The target was a YhcH/YjgK/YiaL family protein from the Bacteroidota/Chlorobiota group.

Target sequence: MTFLGGHDLTTLEAGRHDIDGDRLYAIVADDSARDDVNPLEAHRAYIDVQLAVTGSFPVLWRPLETCTMLRADYAADSDIILYDDMPSSLILLEPGTALVLHPNDAHAPQPPDVAVRKIVFKVSVKL

Starting minibinder sequence: MLTKEEIIREVKSIVDAVEDARRELGVDPEAGRYAPFAVDLEKGPDDPGRKAFVVASADRSAAR

A model of the two together, with the target as the first chain:
């Protein structure tokens, strides 16, 4: 058995998909090569379950408790705080793996070398 | 056919696998024992062999 019963996730429309009200939603996104480097971000209200549907992309990571270089303070409407700290590690996220990022996991998905389709499930910390 | 209930169960299984692994490894907010976790999706949500693992850093110089 494969993820979600082997359904072809390339057929999903990009954008937000509500699954269980505020407790669970998904963001389907198509991303492509860019020159940008994304800063580390963290979330307070949700756990991220990130996966690549097609292609692969790097995710930078650092424990939030070690972040000291605040870039943008927490904004509740986006559920994002940003840091300029250097990452501790780089994770290559490929199809067949789900990366789970709790609020204490600062992370930065980076632009891919070639186009990817990715899904981020947002799982409320409150259950 | 894929239902909202099946999506919820699948995603919860993934989160639960990571929570179990963090508990087993005694993940500590102190530095040095804190690590990112992932789940191999080859096994489905009903498979007891679906386990989380600590993610090793990757070097993708060819990808840049």

Every structure described here, and every gain, loss or lack of change in binding, was computed rather than measured.

The first round changed Pro36 to Asp in the binder's first strand, and the variant was expected to bind about as well as the starting design. Proline had rested against the target's Trp61 and Ile91. Aspartate kept only the tryptophan contact and brought its negative charge near the target's Asp105. A new salt bridge from binder Lys4 to target Asp20 may have offset this. The starting design remained the template, the best design so far and the basis for the next replacement.

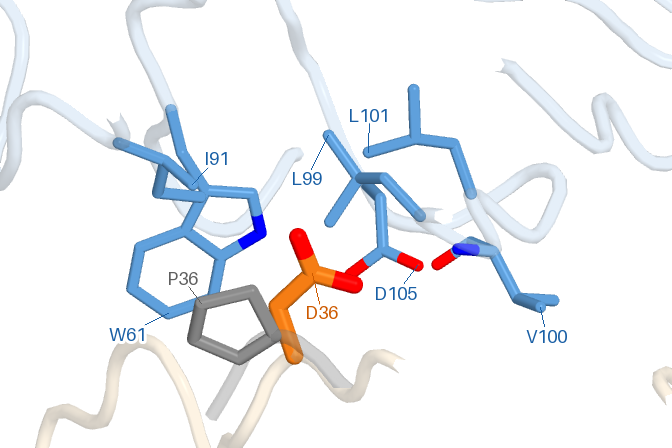
Pro36 to Asp near target Trp61, Ile91 and Asp105, with the old side chain gray, the new one orange and target residues blue. Each close-up shows one of several predicted models, with close polar atoms joined by dashes; the text goes by what most predictions agree on, which may be fewer bonds.

The second round combined Lys43 to Ala with Ala63 to Ser. Predicted binding was essentially unchanged, and neither was kept. Both positions lay in binder loops with no lasting hold on the target. Ala43 only grazed the target's Thr2 and Ser63 found no partner, so there was apparently little to gain or lose.

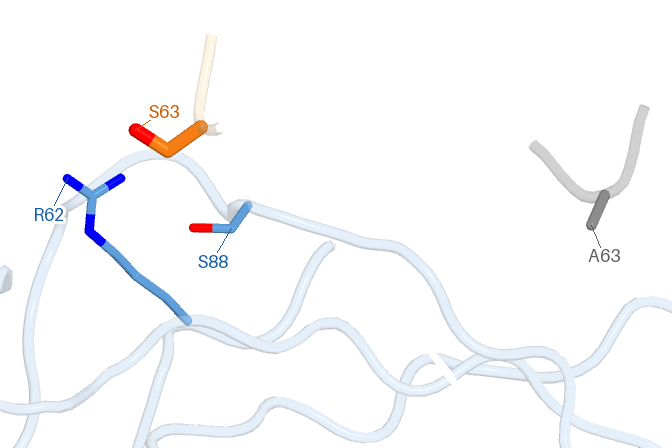
Ala63 to Ser near target Arg62 and Ser88, with the old binder overlaid on the new pose.

Arg60 to Glu, in the third round, gave a design expected to be neither stronger nor weaker, and the template stood. This loop arginine had leaned on the target's Leu92, whereas glutamate just brushed Ser88 and Ser89. Tolerance of a full charge reversal suggested that the positive charge contributed little.

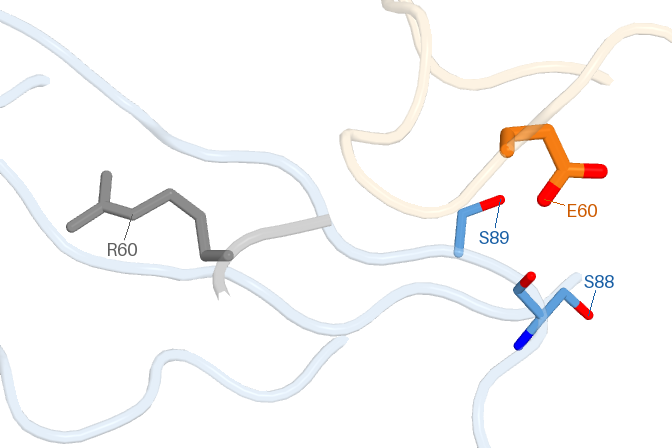
Arg60 to Glu beside target Ser88 and Ser89, with the old binder overlaid on the new pose.

The fourth round paired Glu10 to Arg with Ala63 to Tyr. The result was expected to be a much weaker binder and was discarded. From the binder's helix, Glu10 had touched target Phe3 and Leu4 and accepted a hydrogen bond from the Leu4 backbone. Arginine bonded to the Phe3 backbone instead and left Leu4, while Tyr63, in its loop, made no steady contact. The binder's second strand also lost its hydrogen bonds to target Leu90. The interface seemed disturbed in separate places, but neither replacement could be blamed individually.

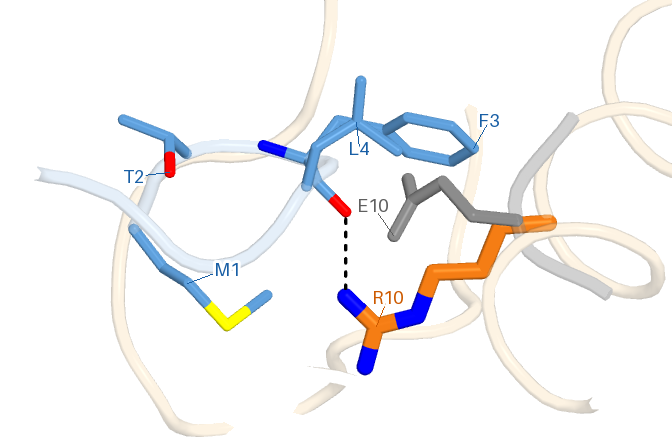
Glu10 to Arg beside the target's Met1, Thr2, Phe3 and Leu4.

With Leu41 to Asn, the fifth round produced what was expected to be a weaker binder, so leucine stayed. Just beyond the first strand, it had nestled among target Phe3, Gly96, Thr97 and Ala98. Asparagine retained most of these neighbors and the backbone hydrogen bond to Gly96. The likely cost was chemical: a polar amide covers a largely nonpolar patch less favorably than leucine, because it must give up water to do so.

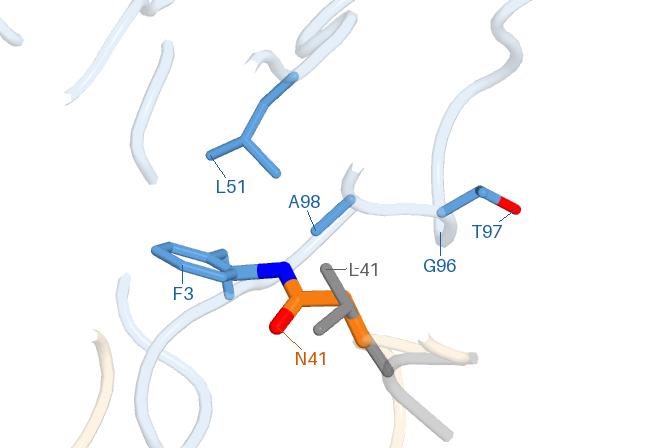
Leu41 to Asn among target Phe3, Leu51, Gly96, Thr97 and Ala98.

Phe37 to Glu followed in the sixth round and was also expected to make a weaker binder, leaving the template as it was. This first-strand residue held the target through a backbone hydrogen bond to Val100, which survived. Glutamate, however, placed a negative charge near target Asp105. Repulsion may have contributed, as may the loss of an aromatic ring that could support the binder's own fold.

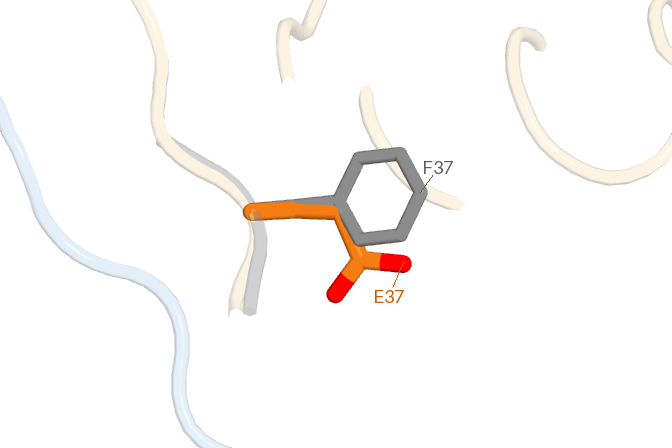
Phe37 to Glu, with no target residue close enough to be drawn.

The seventh round brought Lys4 to Glu and Arg60 to Leu. No real change in binding was predicted, and the pair was set aside. At helix position 4, both side chains lay against target Ile19, suggesting that their carbon stems mattered more than their charges. Leu60 gave up the contact with target Leu92, again at no evident cost.

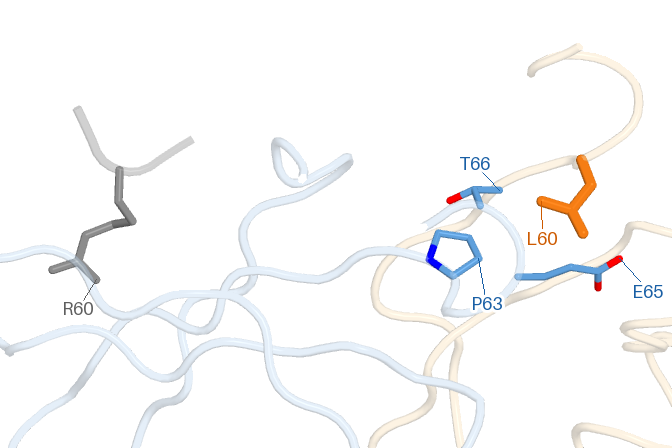
Arg60 to Leu with target Pro63, Glu65 and Thr66, the old binder overlaid on the new pose.

In the eighth round, Ala58 to Pro left expected binding level with the template and was not adopted. Alanine, in the second strand, had shared a backbone hydrogen bond with target Leu90. Proline, which has no amide hydrogen, made no such bond, and the one from binder Ser57 to Leu90 vanished too. This edge of the interface appeared dispensable.

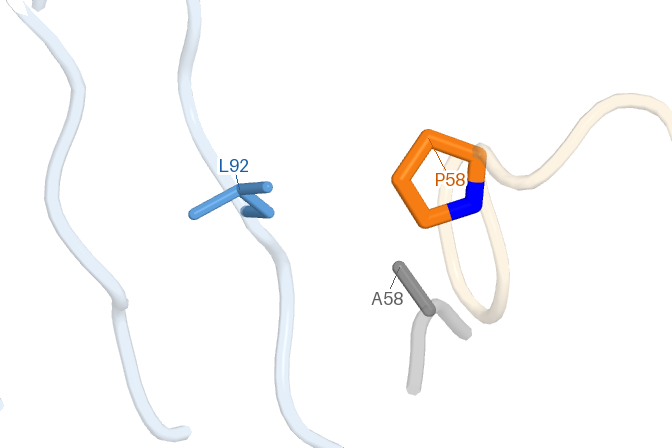
Ala58 to Pro near target Leu92, with the old binder overlaid on the new pose.

The ninth round made two helix replacements, Val15 to Met and Arg22 to Lys. A weaker binder was expected, and both were dropped. Methionine kept valine's contact with target Val123 and reached Ile47 as well. Lysine scarcely met target His102, to which arginine had hydrogen bonded, and binder Glu19 also let go of that histidine. Either the bulkier methionine or the loosened hold on His102 could have been responsible.

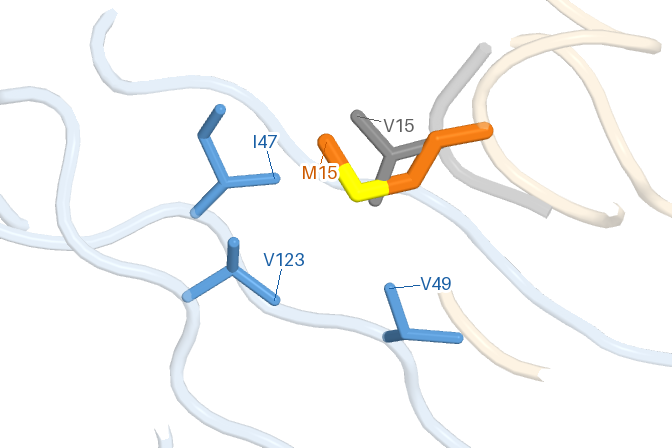
Val15 to Met beside target Ile47, Val49 and Val123.

Arg60 to Pro, in the tenth round, was expected to match the template, which was retained. Proline exchanged the contact with target Leu92 for contacts with Pro87, Ser88 and Ser89. Acidic, aliphatic and cyclic side chains had now all been accommodated here, implying that the target asked little of this position.

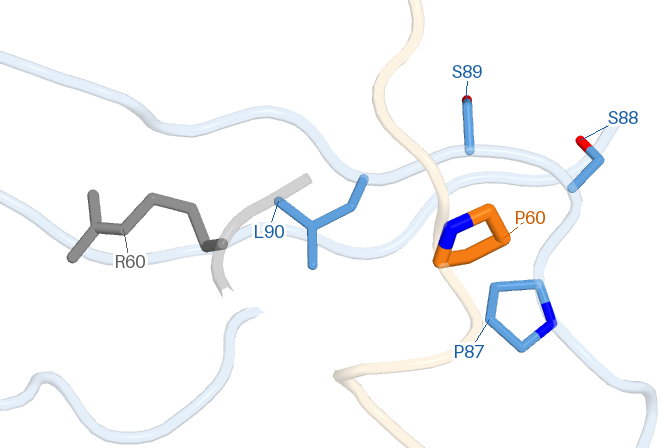
Pro60 in place of Arg beside target Pro87, Ser88, Ser89 and Leu90, with the old binder overlaid on the new pose.

The eleventh round tested Lys43 to Ala alone. It made no appreciable difference to predicted binding and was not carried forward. Lysine had no steady partner, and alanine once more only skimmed target Thr2, in keeping with a loop position outside the main interface.

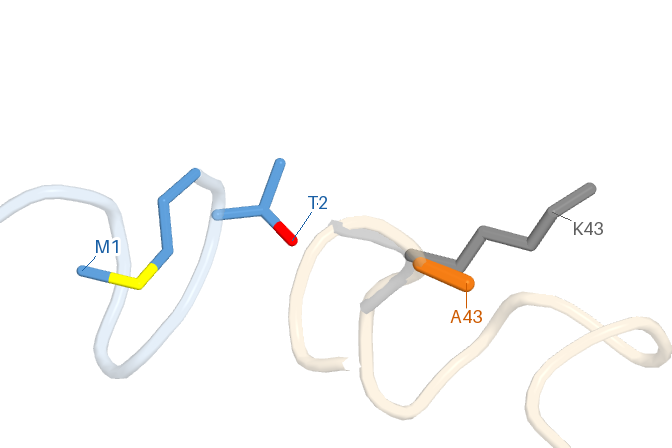
Lys43 to Ala near target Met1 and Thr2.

Ile14 to Phe and Arg64 to Asn came together in the twelfth round, yielding a design expected to be a weaker binder. The template was kept. Ile14 had projected from the helix onto target Phe3, Val49 and Ala98, and phenylalanine held the first two but lost Ala98. Neither residue at the binder's terminal position 64 engaged the target. A poor fit of the flat ring in a site suited to a branched side chain was therefore the likelier cause, although it was not tested alone.

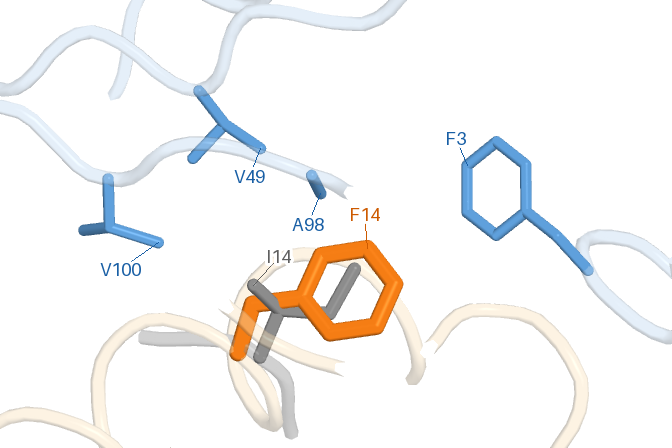
Ile14 to Phe among target Phe3, Val49, Ala98 and Val100.

The thirteenth round changed Glu42 to Lys, with a neutral predicted effect and no change of template. The loop glutamate had only fleeting contact with target Met1 and Gly96, and lysine was similarly loose beside Thr2 and Gly96. Neither charge appeared to find a partner.

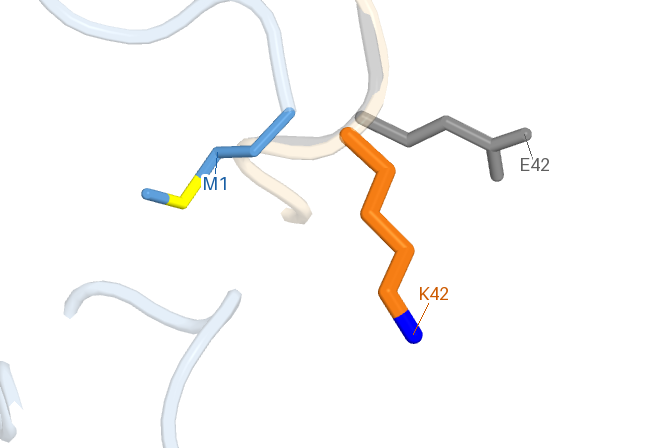
Glu42 to Lys near target Met1.

After Arg22 to Met in the fourteenth round, the design was expected to be an equally strong binder, and arginine was retained. Methionine still lay against target His102 but lacked arginine's hydrogen bond to it. That bond thus seemed optional, at least while a long side chain covered the histidine ring.

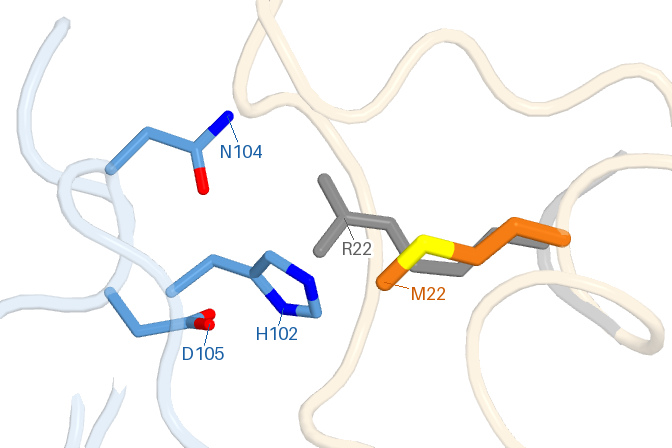
Arg22 to Met beside target His102, Asn104 and Asp105.

The fifteenth round joined Phe37 to Lys with Lys43 to Pro. This variant was expected to be a far weaker binder and was rejected. The binder shifted on the target, position 37 lost its backbone bond to target Val100, and binder Ile7 and Glu10 lost contacts with target Leu4 and Phe3. Pro43 made no steady contact, though it may have constrained its loop. The two effects could not be separated. Still, designs with either charge at position 37 had now fared worse, pointing more toward a need for phenylalanine than toward simple repulsion.

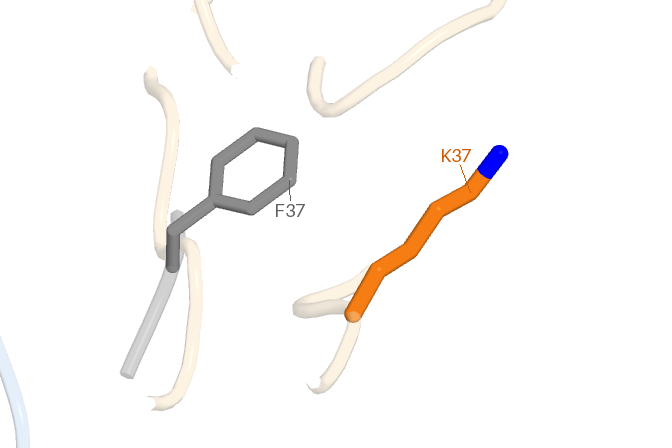
Phe37 to Lys, with the old binder overlaid on the new pose and no target residue close enough to be drawn.

Tyr34 to Phe and Phe53 to Ser, one in each strand, made up the sixteenth round. Expected binding stayed about the same, and neither was taken up. Tyrosine had contacted target Trp61 and Pro63 and hydrogen bonded to Asn104 and Asp105. Phenylalanine, lacking the hydroxyl, only brushed Trp61 and Ser89, while Ser53 lost a marginal contact with target Thr97. Binder Arg33 moved in to meet Trp61, bond to the Asn104 backbone and form a salt bridge with Asp105, perhaps compensating for the tyrosine.

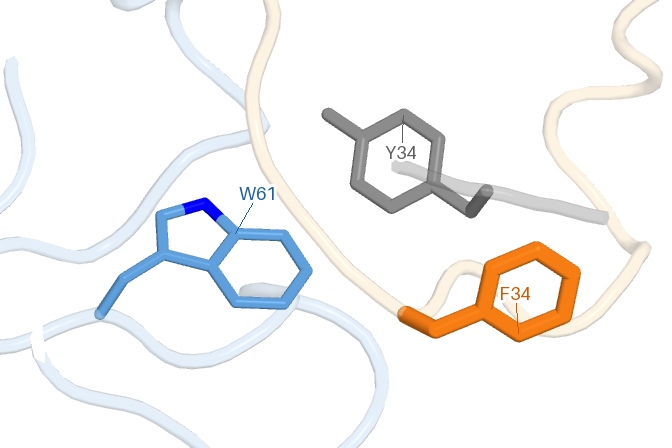
Tyr34 to Phe near target Trp61, with the old binder overlaid on the new pose.

The seventeenth round combined Glu6 to Asp with Pro36 to Val. The design was expected to be a stronger binder and became the new template. Helix position 6 had no steady target contact before or after. Valine kept proline's contact with target Trp61 and traded Ile91 for Asp105, while binder Ala56 and Ala58 also closed on the tryptophan. Valine favors strands and, unlike the aspartate tried earlier, carries no charge to oppose Asp105. That made it the plausible source of the gain, though it was never isolated. The improvement came despite binder Glu10 losing its hold on target Leu4.

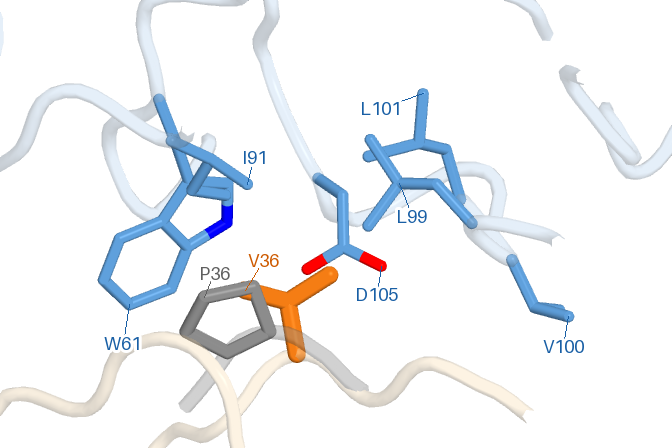
Pro36 to Val near target Trp61, Ile91 and Asp105.

In the eighteenth round, Ala35 to Met was predicted to bind much like the new template and was left out. Both side chains at this first-strand position only glanced off target Trp61 and Asp105, so methionine's extra length seemed to go unused.

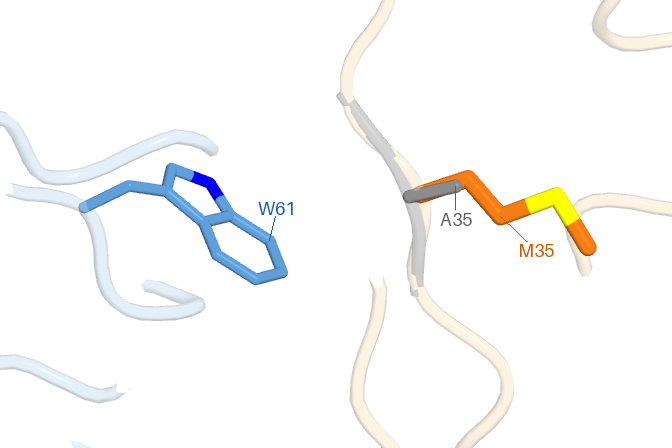
Ala35 to Met near target Trp61.

Tyr34 to Ser, in the nineteenth round, gave a design expected to be a stronger binder, and it replaced the template. By this stage the tyrosine lay against target Trp61, Pro63, Glu65 and Thr66, without its original hydrogen bonds. Serine preserved the Trp61 and Pro63 contacts and hydrogen bonded to Glu65. Elsewhere, binder Arg22 gained a hydrogen bond to target Asn104, and binder Val15 settled against target Val123. A small hydroxyl-bearing side chain evidently suited this spot, offering the nearby carboxylate a donor without the bulk of a ring.

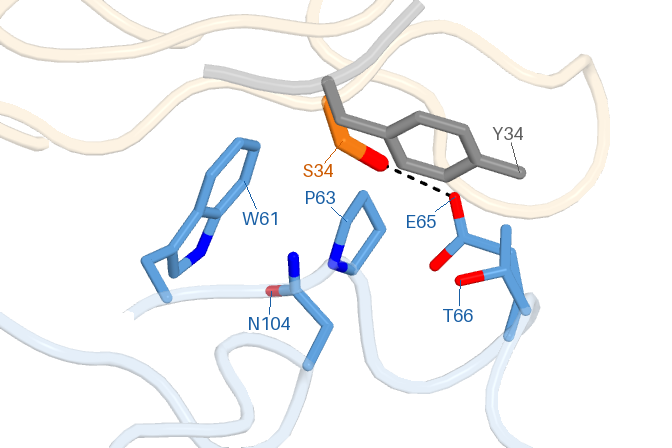
Tyr34 to Ser among target Trp61, Pro63, Glu65, Thr66 and Asn104.

This was the best design overall, carrying Glu6 to Asp, Tyr34 to Ser and Pro36 to Val. It was expected to be a much stronger binder than the starting design, and its interface was modelled with confidence.

Final sequence: MLTKEDIIREVKSIVDAVEDARRELGVDPEAGRSAVFAVDLEKGPDDPGRKAFVVASADRSAAR

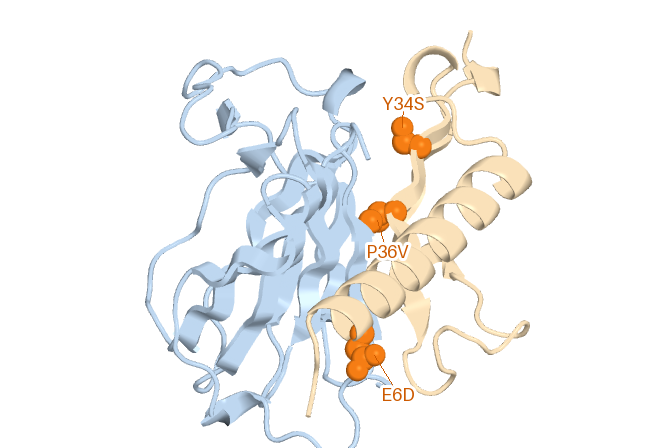
The final complex, with the target pale blue, the binder pale orange and the side chains that differ from the start as orange spheres.

The predictions favored a binder that met this target with a nonpolar helix face and a paired strand. Binder Ile7, Ile8, Val11, Ile14, Val15 and Val18 covered target Ile19, Leu24, Phe121, Val49, Val123 and Val100, while Glu19 and Arg22 addressed target His102 and Asn104. The backbones of binder Phe37, Val39 and Leu41 bonded to target Val100, Ala98 and Gly96, with hydrophobic side chains preferred at 37 and 41. Around target Trp61, the favored arrangement was an uncharged, strand-forming valine at binder position 36 and a serine at 34 able to reach target Glu65.

The predictions argued against a charge at binder position 37 or a polar amide at 41. Less certainly, since these came in paired replacements, they disfavored larger side chains at 14 and 15 and arginine at 10. Binder positions 35, 42, 58 and 60 tolerated what was tried, as did 43 with alanine, but offered no predicted gain.